# Fitting a nanobody to a Rothia nasimurium protein

A phenylalanine on a helix marks this site, with leucine, methionine and valine nearby and a loop arginine beyond them. The target is an endonuclease domain-containing protein from Rothia nasimurium, possibly just one domain of it, and the binder is a nanobody. All structures and binding outcomes here come from computation, not measurement.

Target: MSALTESPLESLAMFRIVQSKLERPRQQLEIWTHDGRVHRSDFAWEALKLLLEVDGLHKYYGAYRPAEEQLRRDALRQRSLELMGWTVVRATWDDLMNRPQTVIQRLMRAGVKKMEQ

Starting nanobody: QVQLQESGGGLVQAGGSLRLSCAASGNLSNILVMGWYRQAPGKEREFVAGIFSAGFAIYADSVKGRFTISRDNAKNTVYLQMNSLKPEDTAVYYCAVLKWESPPTGGVYEYWGQGTQVTVSS

In silico complex, binder last:
């Protein structure tokens, strides 16, 4: 992932994960679906089959796609991942900036554990 | 590898001010956030303030309005201006950096300074 730098939203998300002492995810995991497409996740806990997707990234970089097309693509993407057995947690900028414990609790409910010091 | 050196701690009366500095050196590429944590005796280390590479800052609720974090990019130094200090601000203050490491190491790592003591007397 050397050509793409982390967005402010991805940086904030990683900070909240580290601040809460959660098991750290892998970033930019490529997932191959049955239809031969590659889906690159923002954050993944592979052993849990869990993804964290940060919404503002798609809106921020959606300049070449109409909004309704982007919503359709997002729904198809999530369904494909769920059919492969992945659980998807979604968070917005506002969630991460102003209500981070809501995101952290959802990740913990999905199985993400706190790191021992 | 990142090295962090704090300075500016000391003894101050309640209501007073201090300014902490943290100079960073080493491989400073791909820093996500630089900031401050503190640890009082018998307590867990807690987040105080952080400034992200994109320029925005986050503060713990307990210090909002009293503390200001800033950065001098030319000196690779982050500052914490602490105003209206209270006895409950007494702690060792640690500078920390969260940084992306390139392959083969890969991943996100925390780097810590050795800490500077701040003591606020009543």
């Amino acid at each position: 992932m050397s050509a793409l730098t982390e967005s402010p939203l991805e940086s904030l998300a990683m900070f909240r994960i580290v601040q809460s002492k959660l098991e750290r995810p892998r970033q930019q995991l490529e997932i191959w679906t049955h239809d031969g497409r590659v889906h690159r996740s923002d954050f993944a806990w592979e052993a849990l089959k869990l993804l964290l997707e940060v919404d503002g990234l798609h809106k921020y970089y959606g300049a070449y796609r109409p909004a309704e097309e982007q919503l359709r693509r997002d729904a198809l993407r999530q369904r494909s991942l769920e059919l492969m057995g992945w659980t998807v947690v979604r968070a917005t900028w506002d969630d991460l900036m102003n209500r981070p414990q809501t995101v952290i609790q959802r990740l913990m409910r999905a199985g993400v554990k706190k790191m021992e010091q | 590898q990142v090295q962090l050196q704090e300075s500016g701690g000391g003894l101050v009366q309640a209501g007073g001010s201090l300014r902490l500095s943290c100079a960073a050196s080493g491989n400073l590429s791909n820093i996500l956030v630089m900031g401050w944590y503190r640890q009082a005796p018998g307590k867990e280390r807690e987040f105080v303030a952080g400034i992200f590479s994109a320029g925005f800052a986050i503060y713990a609720d307990s210090v909002k309005g009293r503390f200001t974090i800033s950065r001098d990019n030319a000196k690779n130094t982050v500052y914490l201006q602490m105003n209206s200090l209270k006895p409950e601000d007494t702690a060792v203050y640690y500078c920390a950096v969260l940084k992306w490491e390139s392959p083969p190491t890969g991943g996100v790592y925390e780097y810590w300074g050795q800490g500077t003591q701040v003591t606020v007397s009543s």

Numbering is sequential along each chain rather than an antibody scheme. Every trial mutates the best binder so far, called the parent.

## 1. F52W/F56Y/L98G

Carrying F52W/F56Y/L98G, the binder is predicted to bind far more weakly than the parent. In CDR2, F52 lies against target S11, L12 and F15, and F56 against P8, L12, W93 and M97. In CDR3, L98 meets target F15 and V18. The variant enlarges both rings and deletes the leucine side chain, but with no reliable pose, blame can't be assigned.

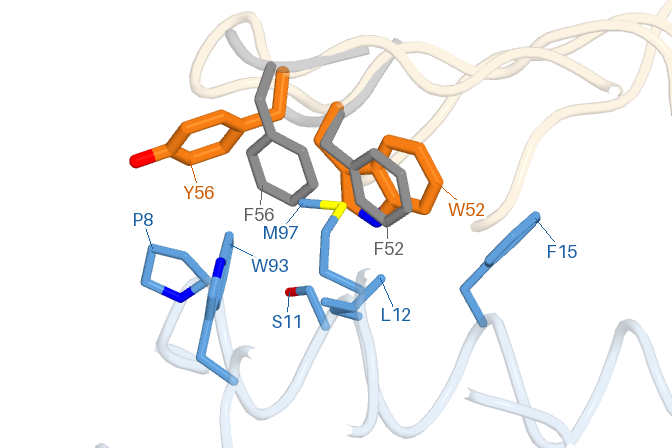
F52W and F56Y overlaid on the parent's pose near target L12, F15 and W93, with old side chains gray, new ones orange and target residues blue. In every panel, a dashed line is a polar contact in that particular model; the text goes by what most predictions agree on, which may be fewer bonds.

## 2. V108I

As a result of V108I, predicted affinity decreases. V108 in CDR3 touches target M14 and makes a backbone hydrogen bond to R24. Isoleucine adds just one carbon, yet no dependable pose emerges, and the contacts don't say why.

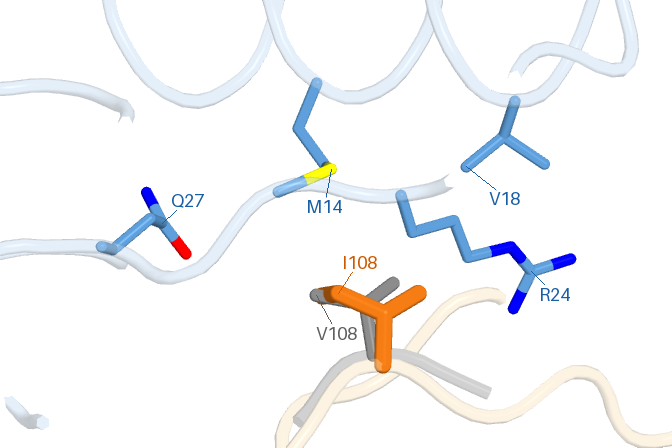
V108I beside target M14, V18, R24 and Q27.

## 3. F52L

F52L hurts modelled binding badly and leaves the pose uncertain. Leucine is still hydrophobic, so covering target S11, L12 and F15 may take phenylalanine's broad, flat ring.

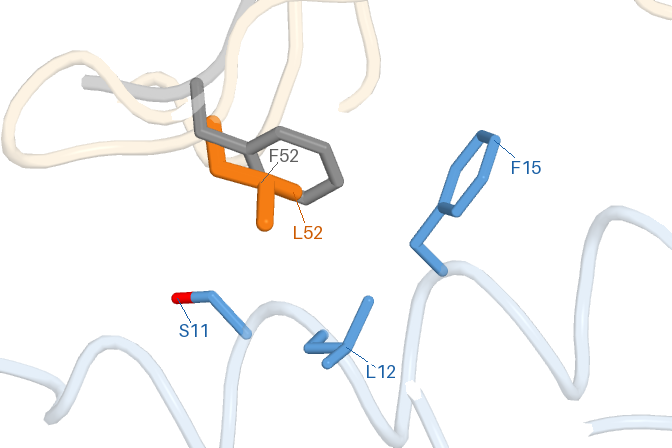
F52L beside target S11, L12 and F15.

## 4. F52S

With F52S, the binder is expected to bind much less avidly, again without a settled pose. Small, polar serine would presumably leave target L12 and F15 uncovered.

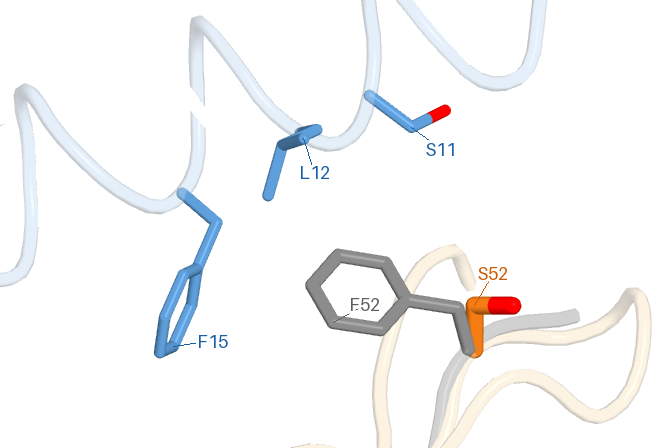
F52S overlaid on the parent's pose near target S11, L12 and F15.

## 5. V108L

The V108L variant's predicted affinity stays about level with the parent's. Leucine keeps the contact with target M14 and the backbone bond to R24. Binder I58 gains target L12 and F15, and W100 gains M1, while E110 loses V18 and its salt bridge to R24. These shifts may cancel, and the parent stays.

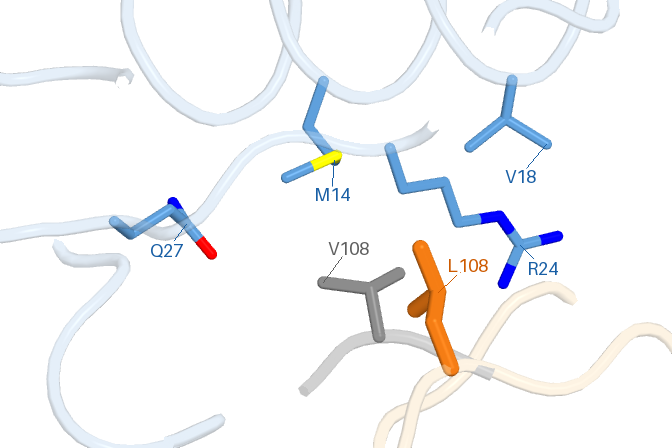
V108L beside target M14, V18, R24 and Q27.

## 6. E110L

Carrying E110L, the binder forms a far weaker predicted interaction, with no trustworthy pose. E110 in CDR3 touches target V18 and pairs with R24, whose charge leucine cannot complement. Trial 5 loses that salt bridge at no net cost, though, so placing a hydrophobic group here may be part of the problem.

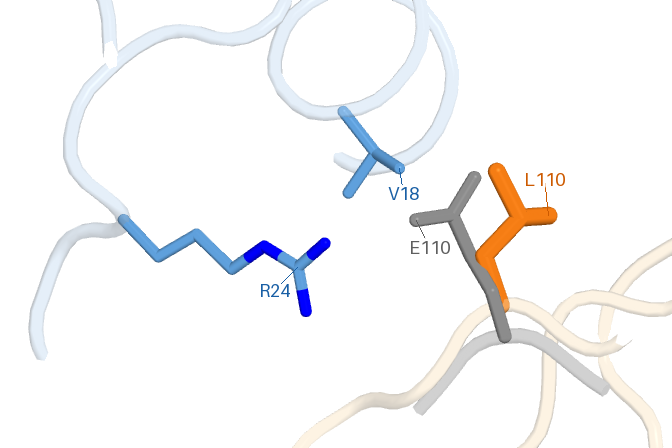
E110L beside target V18 and R24.

## 7. F56V

As a result of F56V, computed affinity drops steeply and the pose becomes unreliable. Valine is probably too short to span the nonpolar patch of target P8, L12, W93 and M97 as the ring does.

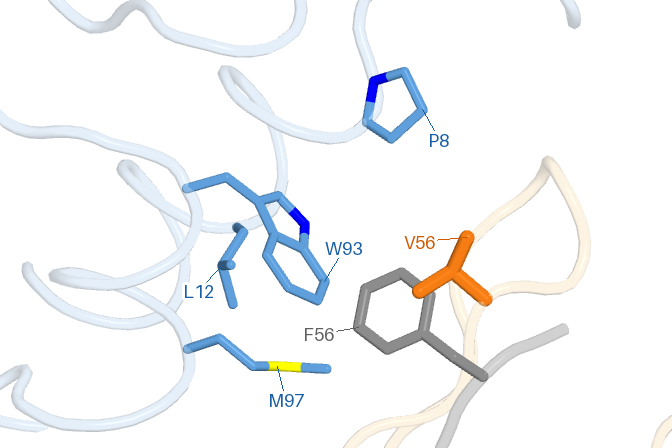
F56V beside target P8, L12, W93 and M97.

## 8. E110I

E110I does major harm to predicted binding, and no clear pose is found. Isoleucine could suit target V18 but offers R24 nothing. Both hydrophobic replacements suggest that a polar side chain belongs here.

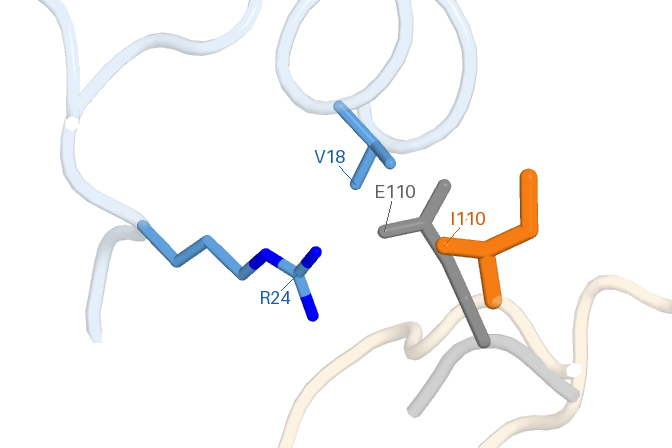
E110I overlaid on the parent's pose near target V18 and R24.

## 9. A54G

With A54G, the modelled binder holds the target far less avidly and lacks a convincing pose. A54 in CDR2 touches only target P8. That is little contact to lose, so glycine may also loosen the loop carrying F52 and F56.

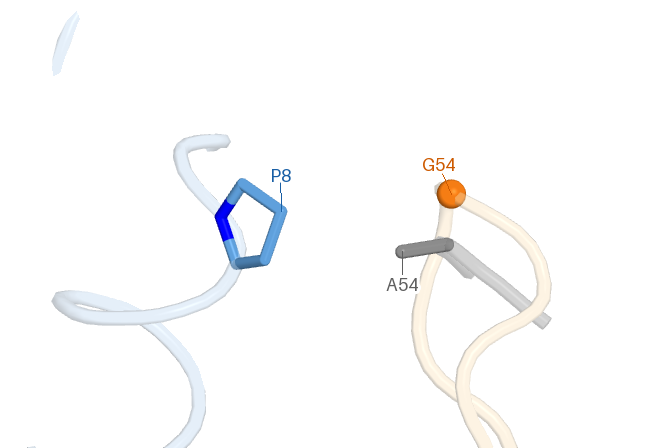
A54G beside target P8.

## 10. L32T/V33P/V108P

The L32T/V33P/V108P variant's predicted affinity sinks far below the parent's, with the pose unresolved. In CDR1, L32 contacts target S11 and M14, and V33 contacts F15. Threonine offers less nonpolar surface, while prolines restrict the backbone and lack its NH, possibly disturbing the bond from 108 to target R24. Any of these could contribute.

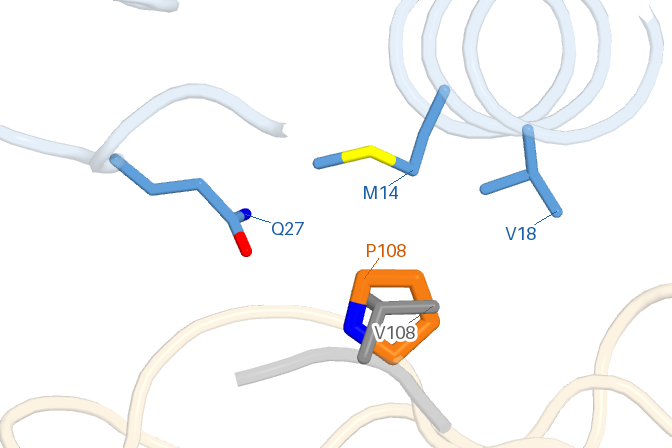
V108P beside target M14, V18 and Q27.

## 11. V33L/F56L/L98Y

Carrying V33L/F56L/L98Y, the binder is predicted to be much weaker than the parent and can't be placed reliably. Two side chains touching target F15 grow, while the ring against W93 and M97 disappears. Losing that ring would fit trial 7, but no mutation is isolated.

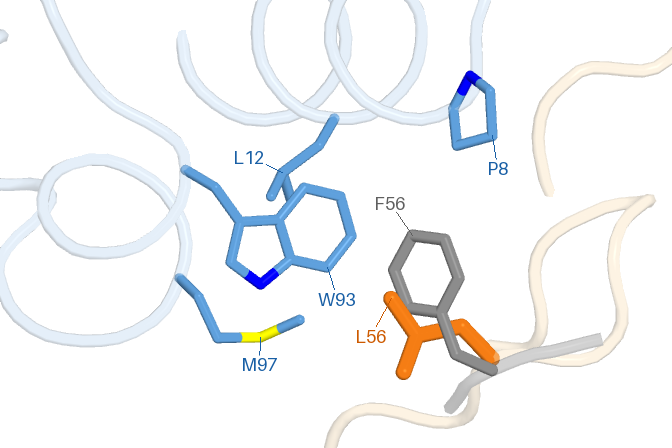
F56L overlaid on the parent's pose near target P8, L12, W93 and M97.

## 12. V33L/F52I/V108I

As a result of V33L/F52I/V108I, expected affinity falls sharply, with no credible pose. Two neighbors of target F15 change, as does the residue facing M14. Removing the F52 ring is a plausible cause, though V108I alone also sets this parent back.

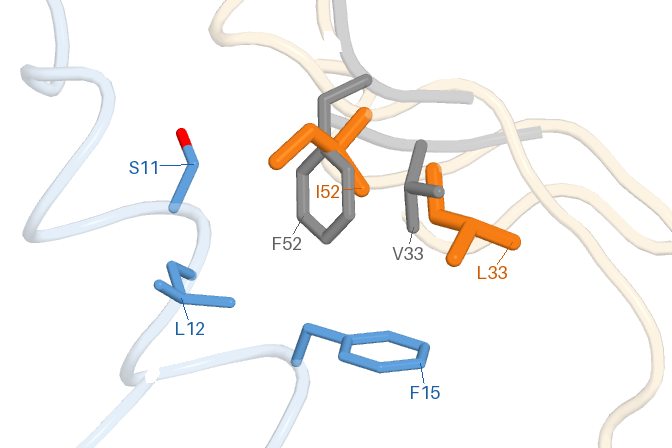
F52I and V33L overlaid on the parent's pose near target S11, L12 and F15.

## 13. L32Y/P104R/V108I

L32Y/P104R/V108I helps predicted binding and becomes the parent. Y32 keeps leucine's contacts with target S11 and M14, adds F15, and hydrogen bonds to the backbone of S11 and F15. R104 in CDR3 grazes target Q27, where proline had no steady contact. I108 retains M14 and the R24 bond and adds V18.

The pose shifts: binder W100 gains target M14, while F52 loses L12, F56 loses M97 and L98 loses V18. Tyrosine's mix of ring and hydroxyl is an attractive explanation, but the credit can't be divided. V108I, unfavorable alone, is at least tolerated in this setting.

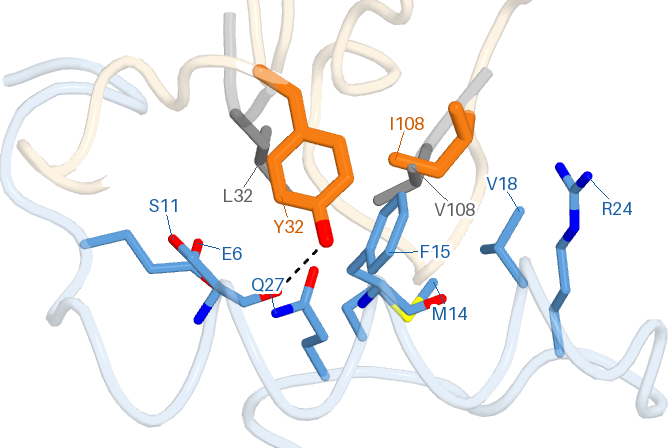
L32Y and V108I among target S11, M14, F15, V18 and R24.

## 14. P103R

With P103R, the binder is expected to bind more avidly, and this variant is carried forward. P103 in CDR3 has no lasting target contact, whereas R103 makes a backbone hydrogen bond to target Q27. Binder V33 picks up target F15 and I58 picks up L12, though I108 loses its R24 bond. The benefit may come from freeing the backbone as much as from adding charge.

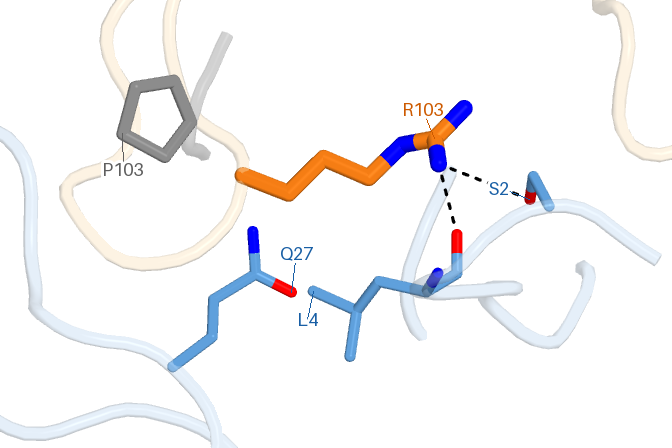
P103R near target S2, L4 and Q27, with the old binder overlaid on the new pose.

## 15. F52Q/F56Q/E110L

The F52Q/F56Q/E110L variant's computed affinity lands far below the parent's, without a well-defined pose. In this parent, F52 touches target F15, F56 covers P8, S11, L12 and W93, and E110 only brushes V18 and R24. Polar glutamines probably suit the nonpolar patch poorly, although E110L may contribute too.

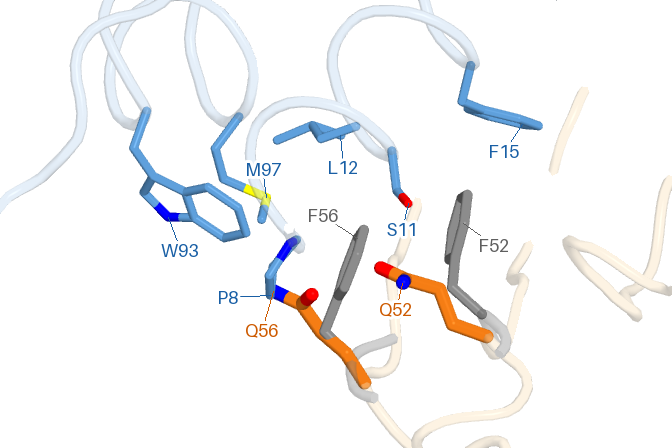
F56Q and F52Q overlaid on the parent's pose near target L12, F15 and W93.

## 16. V33T

Carrying V33T, the binder forms a much weaker modelled interaction. Threonine swaps a methyl for a hydroxyl and scarcely reaches target F15. The pose moves, and binder Y32 loses its S11 contact and both hydrogen bonds to the target backbone. New contacts from Y32 to target E6 and from F52 to S11 and L12 don't compensate. Valine may help hold its neighbor in position.

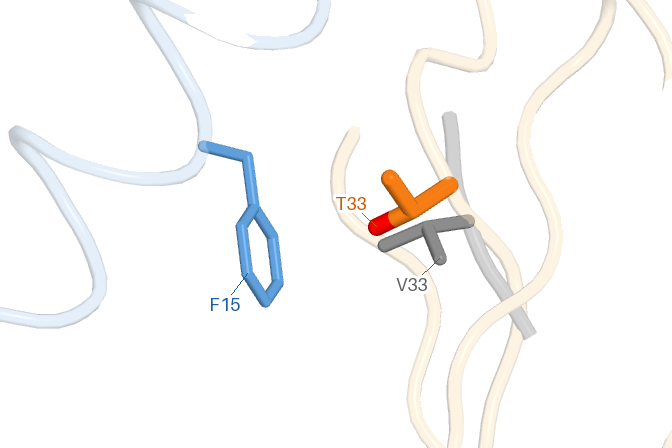
V33T beside target F15.

## 17. L98Y

As a result of L98Y, predicted affinity increases, giving a new parent. Leucine touches only target F15, while the longer tyrosine also reaches V18, and binder F52 regains S11 and L12. The ring seems to fill this nonpolar space better. Trial 11 includes the same mutation, but with different partners and an earlier parent.

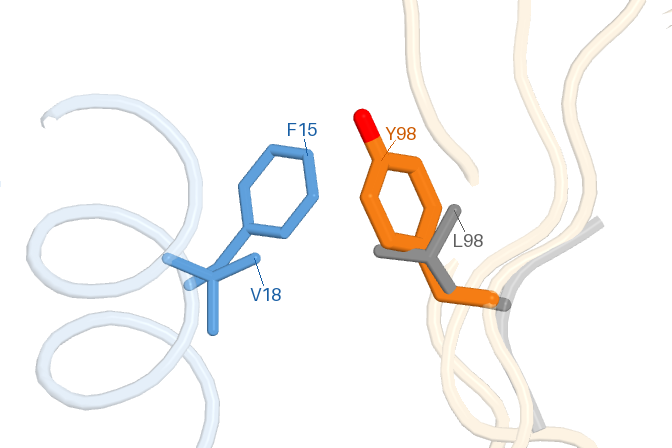
L98Y beside target F15 and V18.

## 18. Y32D/F52L/I108V

Y32D/F52L/I108V severely hurts predicted binding, so the parent stays. D32 hydrogen bonds to target S11 but loses tyrosine's packing and backbone bonds. L52 keeps only target L12, while V108 adds M14 and R24 to its V18 contact. The pose shifts, with binder F56 losing S11 and L12 and I58 losing M97, despite small gains elsewhere. Removing two rings from target F15 is the likeliest cause.

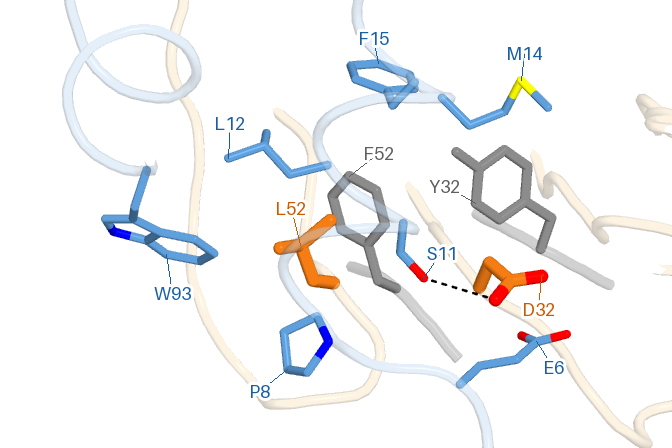
Y32D and F52L among target S11, L12, M14 and F15.

## What this target wants

The best design comes from trial 17 and carries L32Y/L98Y/P103R/P104R/V108I. It is predicted to bind far better than the start, with moderate confidence in the interface.

Final nanobody: QVQLQESGGGLVQAGGSLRLSCAASGNLSNIYVMGWYRQAPGKEREFVAGIFSAGFAIYADSVKGRFTISRDNAKNTVYLQMNSLKPEDTAVYYCAVYKWESRRTGGIYEYWGQGTQVTVSS

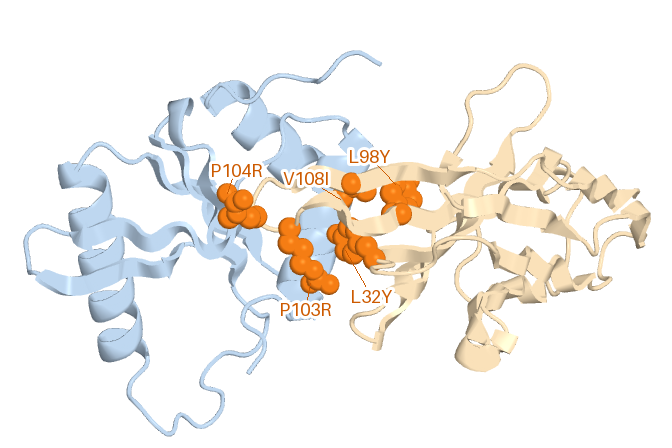
The final complex, with the target pale blue, the binder pale orange and side chains that differ from the start as orange spheres.

The predictions favor surrounding target F15 with aromatic and nonpolar side chains: binder Y32, V33, F52, I58, Y98 and framework F47. Tyrosine suits 32, where it also hydrogen bonds to the helix backbone, and 98, where it joins I108 against target V18. Phenylalanine is favored at 52 and at 56, which covers target P8, L12 and W93.

At the edge, the models prefer arginine to proline at 103. In the final pose it bonds to the backbone of target L4, while binder G106 makes a backbone bond to R24. Binder R104 is less certain, since it is never tested alone and sits near the like charge of target R26.

The predictions argue against smaller or polar replacements for the CDR2 rings, threonine at 33, glycine at 54 and hydrophobic residues at 110. Position 108 depends on its surroundings, so judge it together with the rest of the interface.